# Replacements in a nanobody against a Mesorhizobium KaiB family protein

The target, a circadian clock KaiB family protein from an unclassified Mesorhizobium: MTRKLRADAPVRLRLYVAGDSPAMQTALECRHMILQRLGSRIEIEVIDILEDRHAARSAGILAAPTLSDDTQSPPRRLVGYLGAPEDVLGHFDLLGIGATS

The starting nanobody: QVQLQESGGGLVQAGGSLRLSCAASGRTIQLLTMGWFRQAPGKEREFVAAINWLRGSTKYVDSVKGRFTISRDNSKNTVYLEMNSLKPEDTAVYYCGAHIGYRLRRTGPEQYAYWGQGTQVTVSS

Backbone model:
Amino acid sequence: MTRKLRADAPVRLRLYVAGDSPAMQTALECRHMILQRLGSRIEIEVIDILEDRHAARSAGILAAPTLSDDTQSPPRRLVGYLGAPEDVLGHFDLLGIGATS
Amino acid sequence: QVQLQESGGGLVQAGGSLRLSCAASGRTIQLLTMGWFRQAPGKEREFVAAINWLRGSTKYVDSVKGRFTISRDNSKNTVYLEMNSLKPEDTAVYYCGAHIGYRLRRTGPEQYAYWGQGTQVTVSS
Repeated sequence: MTRKLRADAPVRLRLYVAGDSPAMQTALECRHMILQRLGSRIEIEVIDILEDRHAARSAGILAAPTLSDDTQSPPRRLVGYLGAPEDVLGHFDLLGIGATS
Repeated sequence: QVQLQESGGGLVQAGGSLRLSCAASGRTIQLLTMGWFRQAPGKEREFVAAINWLRGSTKYVDSVKGRFTISRDNSKNTVYLEMNSLKPEDTAVYYCGAHIGYRLRRTGPEQYAYWGQGTQVTVSS
């Protein structure tokens, strides 16, 4: 099921990170590519779980990097490797946004 | 796209003060770190200071500690560099830079994806 995205009501995801390992860099680059691709139709907030431990514990985040749609119940999440934007978008049902594909 | 615009440069006497501003516009949500670099004639671009958008953590090159203060106004997407006790060796073109990572440990210019056009600071004796 493909979500319908609008610039006035963007999809909001959270990317939980810790430290500066290659995996964190890959996740941040993936976030950047997704933001460039989808523009104002998506927002991806970054949360540093080493500096904001209450946010991590309240959301139940046990590992980084984790990309999460916390607006769903239960949250829809992708944990670990976040280097393939197409796979990430597919996981969140965002691949066909704004076009028939 | 992200645009960075510096302002506040000029000519000042040694011991004086200047405040530089860097306004970010466009899709600024993708930026997590903003910083200042400077380049004197014949020298490479040198890290001066950086600030993390998430927590406001800062880092400075040793030569400016105690004299320069980096700060951010989140509501204006603007970063400031307050420069006090200026010396002739502070003379340079100052560049605002920004990047998508939140890490302050790496201070090389290769970490920065977006740059302003620079503003001249000249400190006379």

The target's site spans helix residues M24, Q25, L28, E29, R31, H32 and Q36, strand residues V17, V46 and D48, and loop residues G19, D20 and E51. Numbering is sequential along each chain, not an antibody scheme. All structures and binding outcomes here are computed estimates, and none has been measured.

## Trial 1: R27S, Q30H, Y114Q

For binding to the target, this trio is predicted to be beneficial. The starting nanobody has no reliable placement. Now, in CDR1, S27 hydrogen-bonds to target Q36, while H30 lies against target L35 and makes a backbone hydrogen bond with target R31. Q114 in CDR3 makes no lasting contact. Credit cannot be divided, and all three enter the running best.

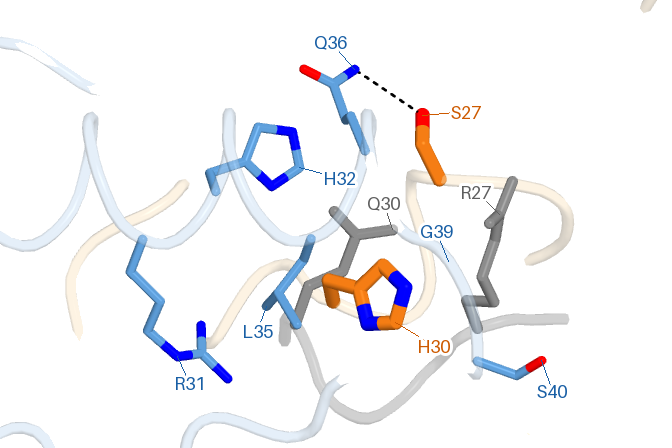
Q30H and R27S near target R31, H32, L35 and Q36, with old side chains gray, new ones orange and target residues blue. The close-ups each come from a single predicted structure, whose polar contacts are dashed; the text goes by what most predictions agree on, which may be fewer bonds.

## Trial 2: S27N, L32I, G101E

If these are engineered in, the target is expected to find the nanobody a far looser partner. The model can no longer place it. Previously S27 bonded to target Q36, L32 (CDR1) rested on target V46, and G101 (CDR3) grazed target L28. Glutamate may be unwelcome beside that leucine.

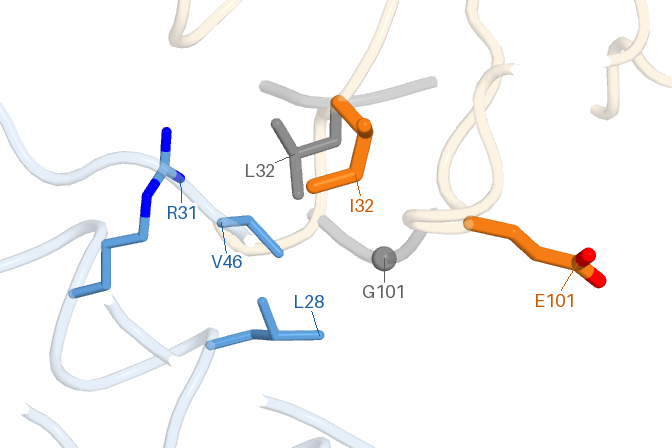
L32I and G101E with target L28, R31 and V46.

## Trial 3: L31F, L32G

Modelling this CDR1 pair suggests much poorer binding, with no dependable pose. The leucines had covered target H32 and V46, respectively. Glycine removes a hydrophobic side chain and may loosen the loop, though phenylalanine's bulk could also contribute.

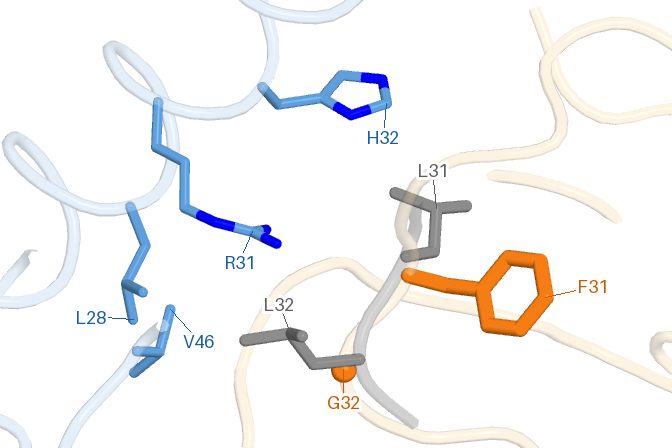
L32G and L31F overlaid on the earlier pose, with target L28, R31, H32 and V46.

## Trial 4: L32N, R55M, G101R

Built from the running best, this variant is predicted to be much the weaker binder and finds no settled position. Methionine cannot reproduce the hydrogen bond from R55 (CDR2) to the backbone of target E51. The other replacements put polar groups where the binder met hydrophobic target V46 and L28.

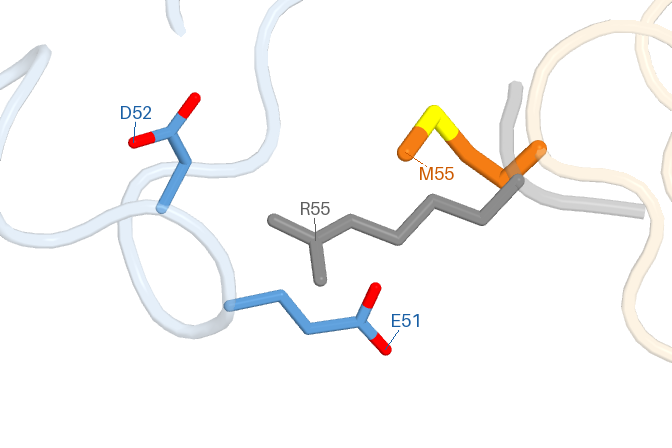
R55M overlaid on the earlier pose, with target E51 and D52.

## Trial 5: L31D, R103W

The computed outcome is a gain in binding. In CDR3, R103 only brushed target G19 and D20. W103 spreads over both, plus M24, Q25 and L28, and hydrogen-bonds to the G19 backbone, so its broad ring seems well suited here. D31 keeps leucine's contact with target H32 and adds a hydrogen bond.

The pose shifts: binder W53 meets target L28 and V46, and binder R106 bonds to target Q25, while H30 loses its contacts and S27 eases off target Q36. Both replacements are carried forward.

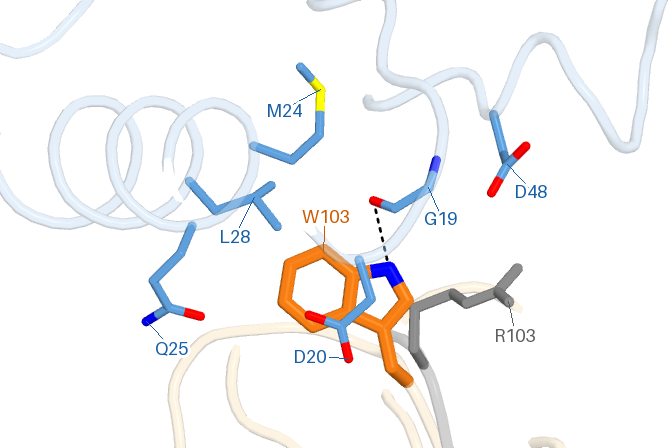
R103W with target G19, D20, M24, Q25, L28 and D48.

## Trial 6: D31Y, L54V

With these installed, the nanobody is modelled as an inferior binder. Y31 still touches target H32 but lacks aspartate's hydrogen bond, while V54 (CDR2) keeps leucine's contact with target V46. The pose moves, bringing binder H30 onto target H32 and L35. That apparently fails to offset W53 leaving target L28 and V46, and Y102 losing its hydrogen bond to target D48.

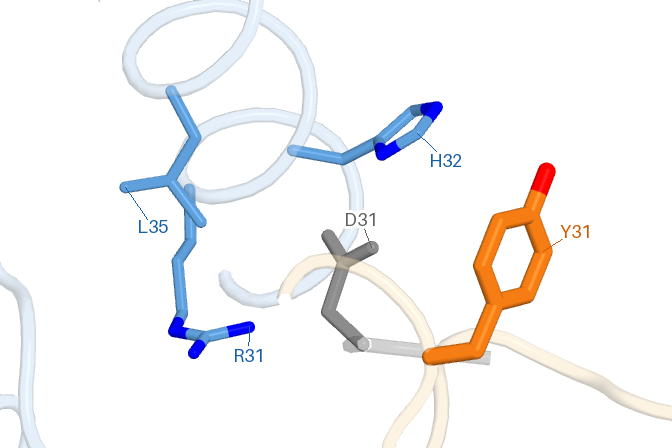
D31Y with target R31, H32 and L35.

## Trial 7: S27G, D31W, L54M

This set is predicted to be detrimental to binding. G27 gives up a faint contact with target Q36, W31 loses hold of target H32, and M54 merely skims target E45 and V46. The pose again shifts to engage H30 at W53's expense, and binder Y102 leaves target V17. Large aromatics may fit position 31 poorly, although position 54 changes both times too.

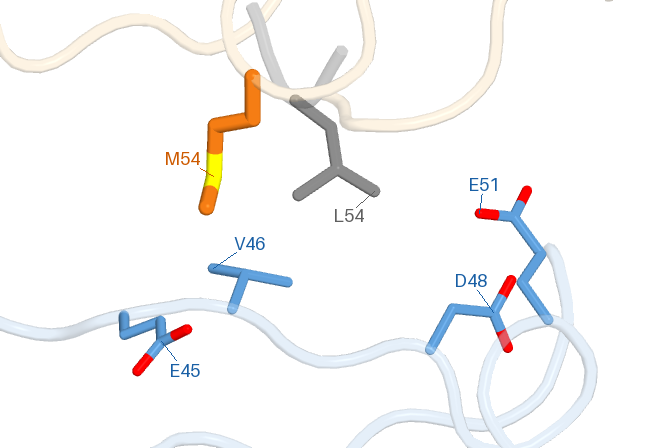
L54M with target E45, V46, D48 and E51.

## Trial 8: T28I, I100E, R106E

Engineering these in is expected to give the target a much looser partner, with no trustworthy pose. T28 (CDR1) had no stable contact. In CDR3, I100 sat against target L28, E29 and H32, and R106 formed a salt bridge with target D20. Both new glutamates would face acidic residues, making repulsion a plausible cause.

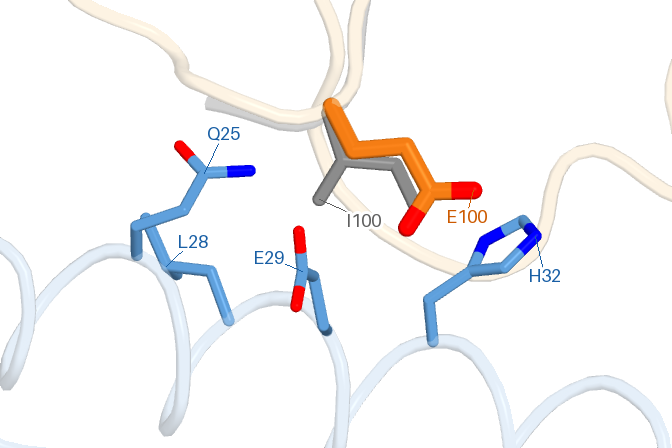
I100E overlaid on the earlier pose, with target Q25, L28, E29 and H32.

## Trial 9: L54N, R55Y, G101I

Modelling suggests far poorer binding for this trio, which cannot be placed reliably. Asparagine is a polar substitute for the leucine on target V46, and tyrosine lacks the charge for R55's salt bridge to target E51. Isoleucine may also crowd position 101, next to target L28.

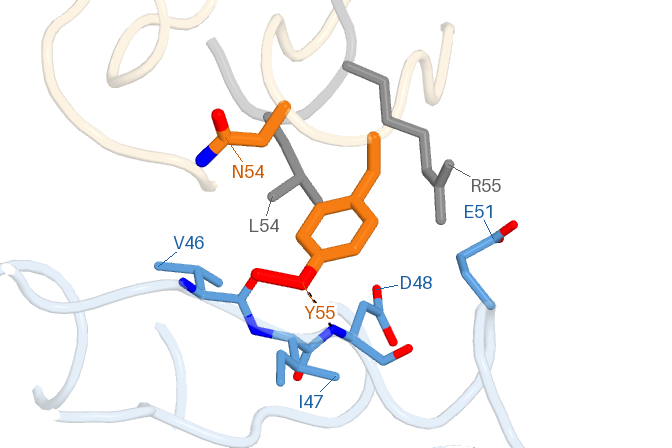
R55Y and L54N with target V46, I47, D48 and E51.

## Trial 10: H30Q, W103L

Against the running best, this variant is the weaker binder in the prediction. Neither residue at position 30 holds the target. L103 still touches target G19 and D20 but loses the backbone hydrogen bond and the reach to M24, Q25 and L28, the likely cause. Binder R105 gains a salt bridge to target D20, while R106 lets go of target Q25.

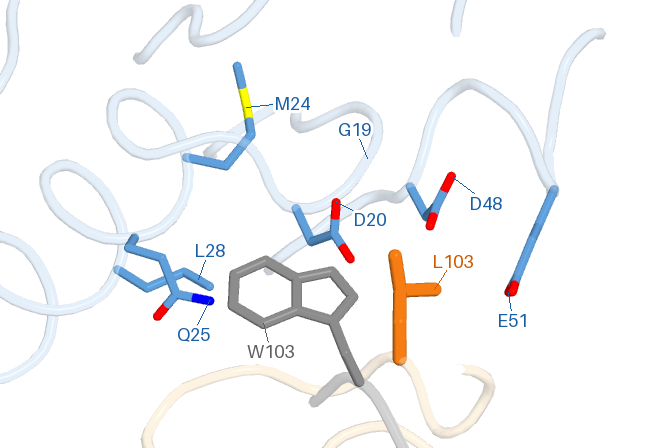
W103L with target G19, D20, M24, Q25 and L28.

## Trial 11: L32T, R106W

The predicted outcome is a large loss of binding, and the pose becomes uncertain. L32 was by now only grazing target H32, whereas R106 engaged target D20 and Q25. Losing arginine's salt bridge is the more obvious suspect, but threonine is not cleared.

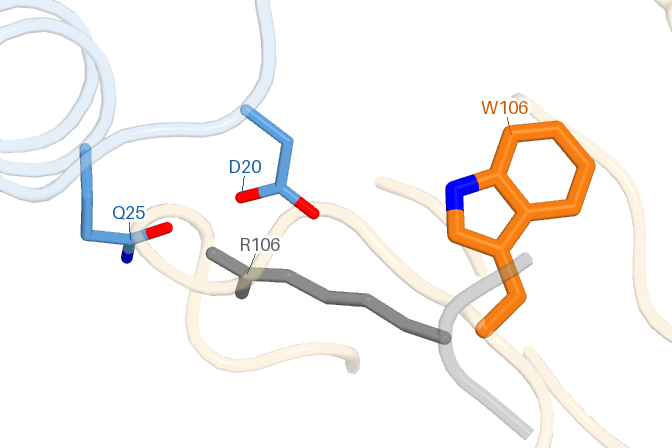
R106W overlaid on the earlier pose, with target D20 and Q25.

## Trial 12: L32Y, I100V

With this pair installed, the nanobody is expected to be a roughly equivalent binder. Y32 turns a glancing contact with target H32 into packing and a hydrogen bond. The smaller V100 still meets target L28, E29 and H32. Both may be harmless, or their effects may cancel. The running best stays.

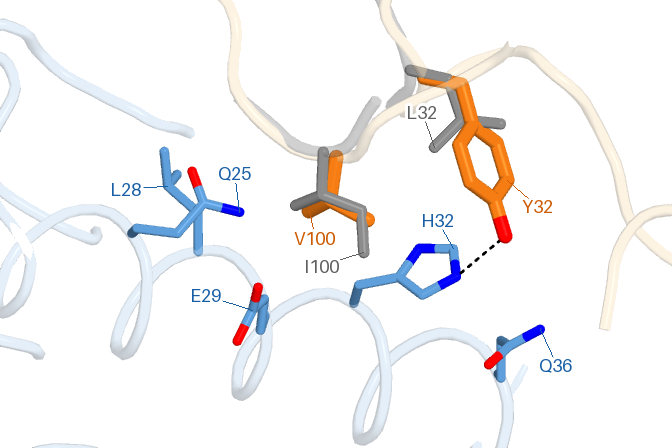
I100V and L32Y with target Q25, L28, E29 and H32.

## Trial 13: H30Q, H99F

For binding, this pair is predicted to be beneficial. Neither position 30 nor position 99 (CDR3) touches the target consistently, before or after, and binder W53 even loses contact with target L28. The contacts do not explain the gain. Both are carried forward, restoring the original Q30.

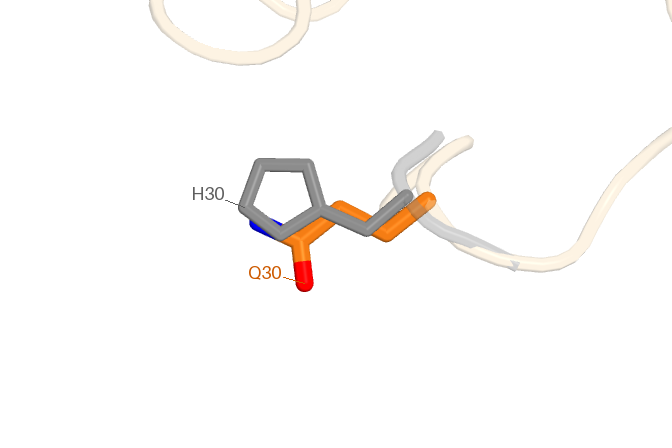
H30Q, with no target residue close enough to be drawn.

## Trial 14: L54I, R106F

If these go in, the target is predicted to find a far looser partner. I54 preserves the contact with target V46. F106 leans on target D20 but makes neither arginine's salt bridge nor its hydrogen bond to target Q25. Binder D31 also loses packing with target H32. R105 takes up a salt bridge to D20, apparently an inadequate substitute.

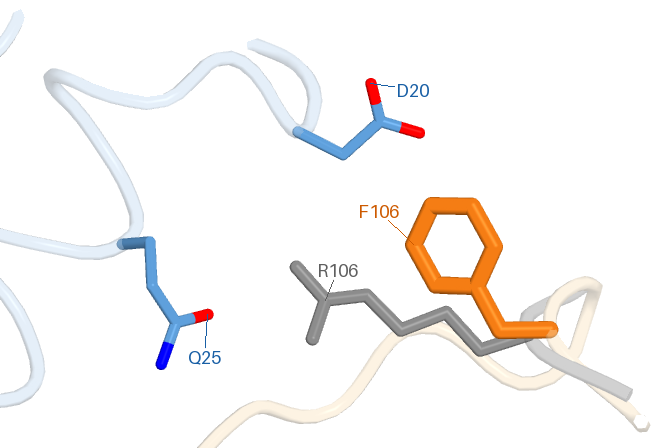
R106F with target D20 and Q25.

## Trial 15: S27N, D31T, I100M

Modelling these suggests much poorer binding, without a credible pose. In the running best, S27 and D31 both hydrogen-bond to target H32, and D31 forms a salt bridge with target R31 that neutral threonine cannot make. Flexible methionine may also fit against target L28, E29 and H32 less well than isoleucine.

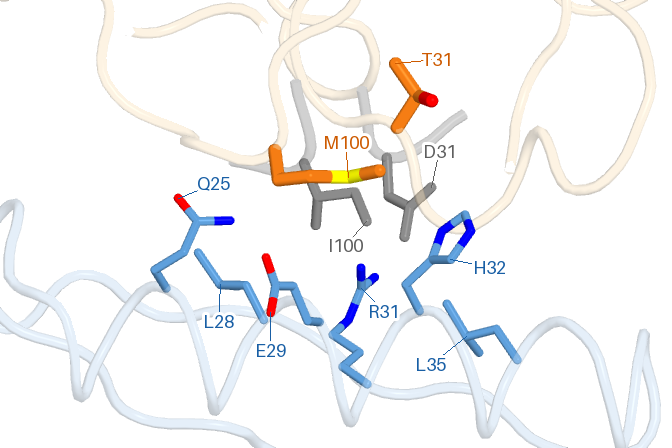
I100M and D31T overlaid on the earlier pose, with target Q25, L28, E29, R31 and H32.

## Trial 16: W53E, I100F

This variant is computed to be much weaker than the running best, and its placement is unresolved. Glutamate removes the CDR2 ring that lay across target R31 and V46. Phenylalanine may be too bulky for position 100, where isoleucine packed against the target helix and made a backbone hydrogen bond with target Q25.

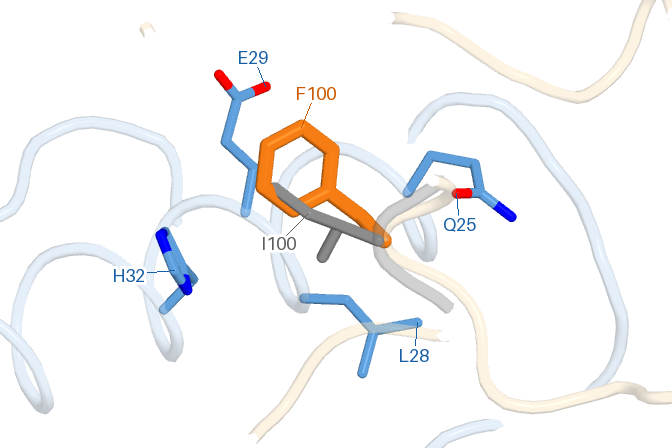
I100F with target Q25, L28, E29 and H32.

## The resulting design

The overall best comes from trial 13: QVQLQESGGGLVQAGGSLRLSCAASGSTIQDLTMGWFRQAPGKEREFVAAINWLRGSTKYVDSVKGRFTISRDNSKNTVYLEMNSLKPEDTAVYYCGAFIGYWLRRTGPEQYAQWGQGTQVTVSS

It carries R27S, L31D, H99F, R103W and Y114Q. Its interface is modelled with confidence, and its predicted binding is far better than the starting nanobody's.

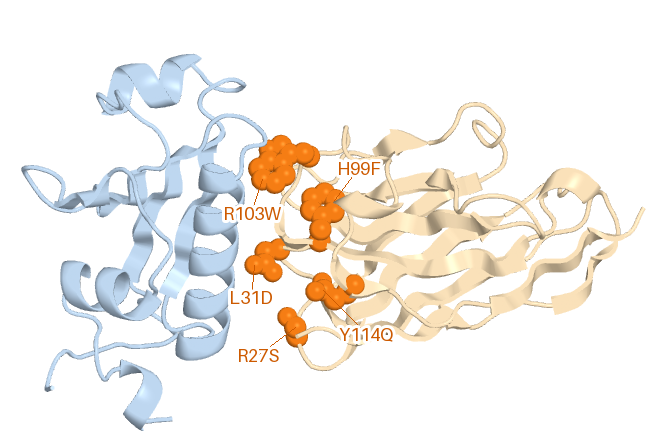
The whole complex, target pale blue and binder pale orange, with side chains that differ from the start as orange spheres.

## What this target wants

The predictions favor a hydrophobic center around target L28. Binder position 100 suits a compact aliphatic residue, isoleucine or perhaps valine. Y102 covers target V17 and L28 and hydrogen-bonds to D48, while W103 offers a broad ring and a hydrogen bond to the G19 backbone. Alongside, W53 and L54 cover target V46.

Around that center, the models favor complementary charges: binder D31 for target R31 and H32, R55 for target E51, and R106 for target D20 and Q25. Binder S27 adds a small hydrogen-bonding partner for target H32.

They disfavor replacing either arginine, shrinking W103, putting large aromatics at 31, adding a side chain at G101, or facing target D20 and E29 with acids. Every trial changes several residues at once, so these preferences are inferences from combinations.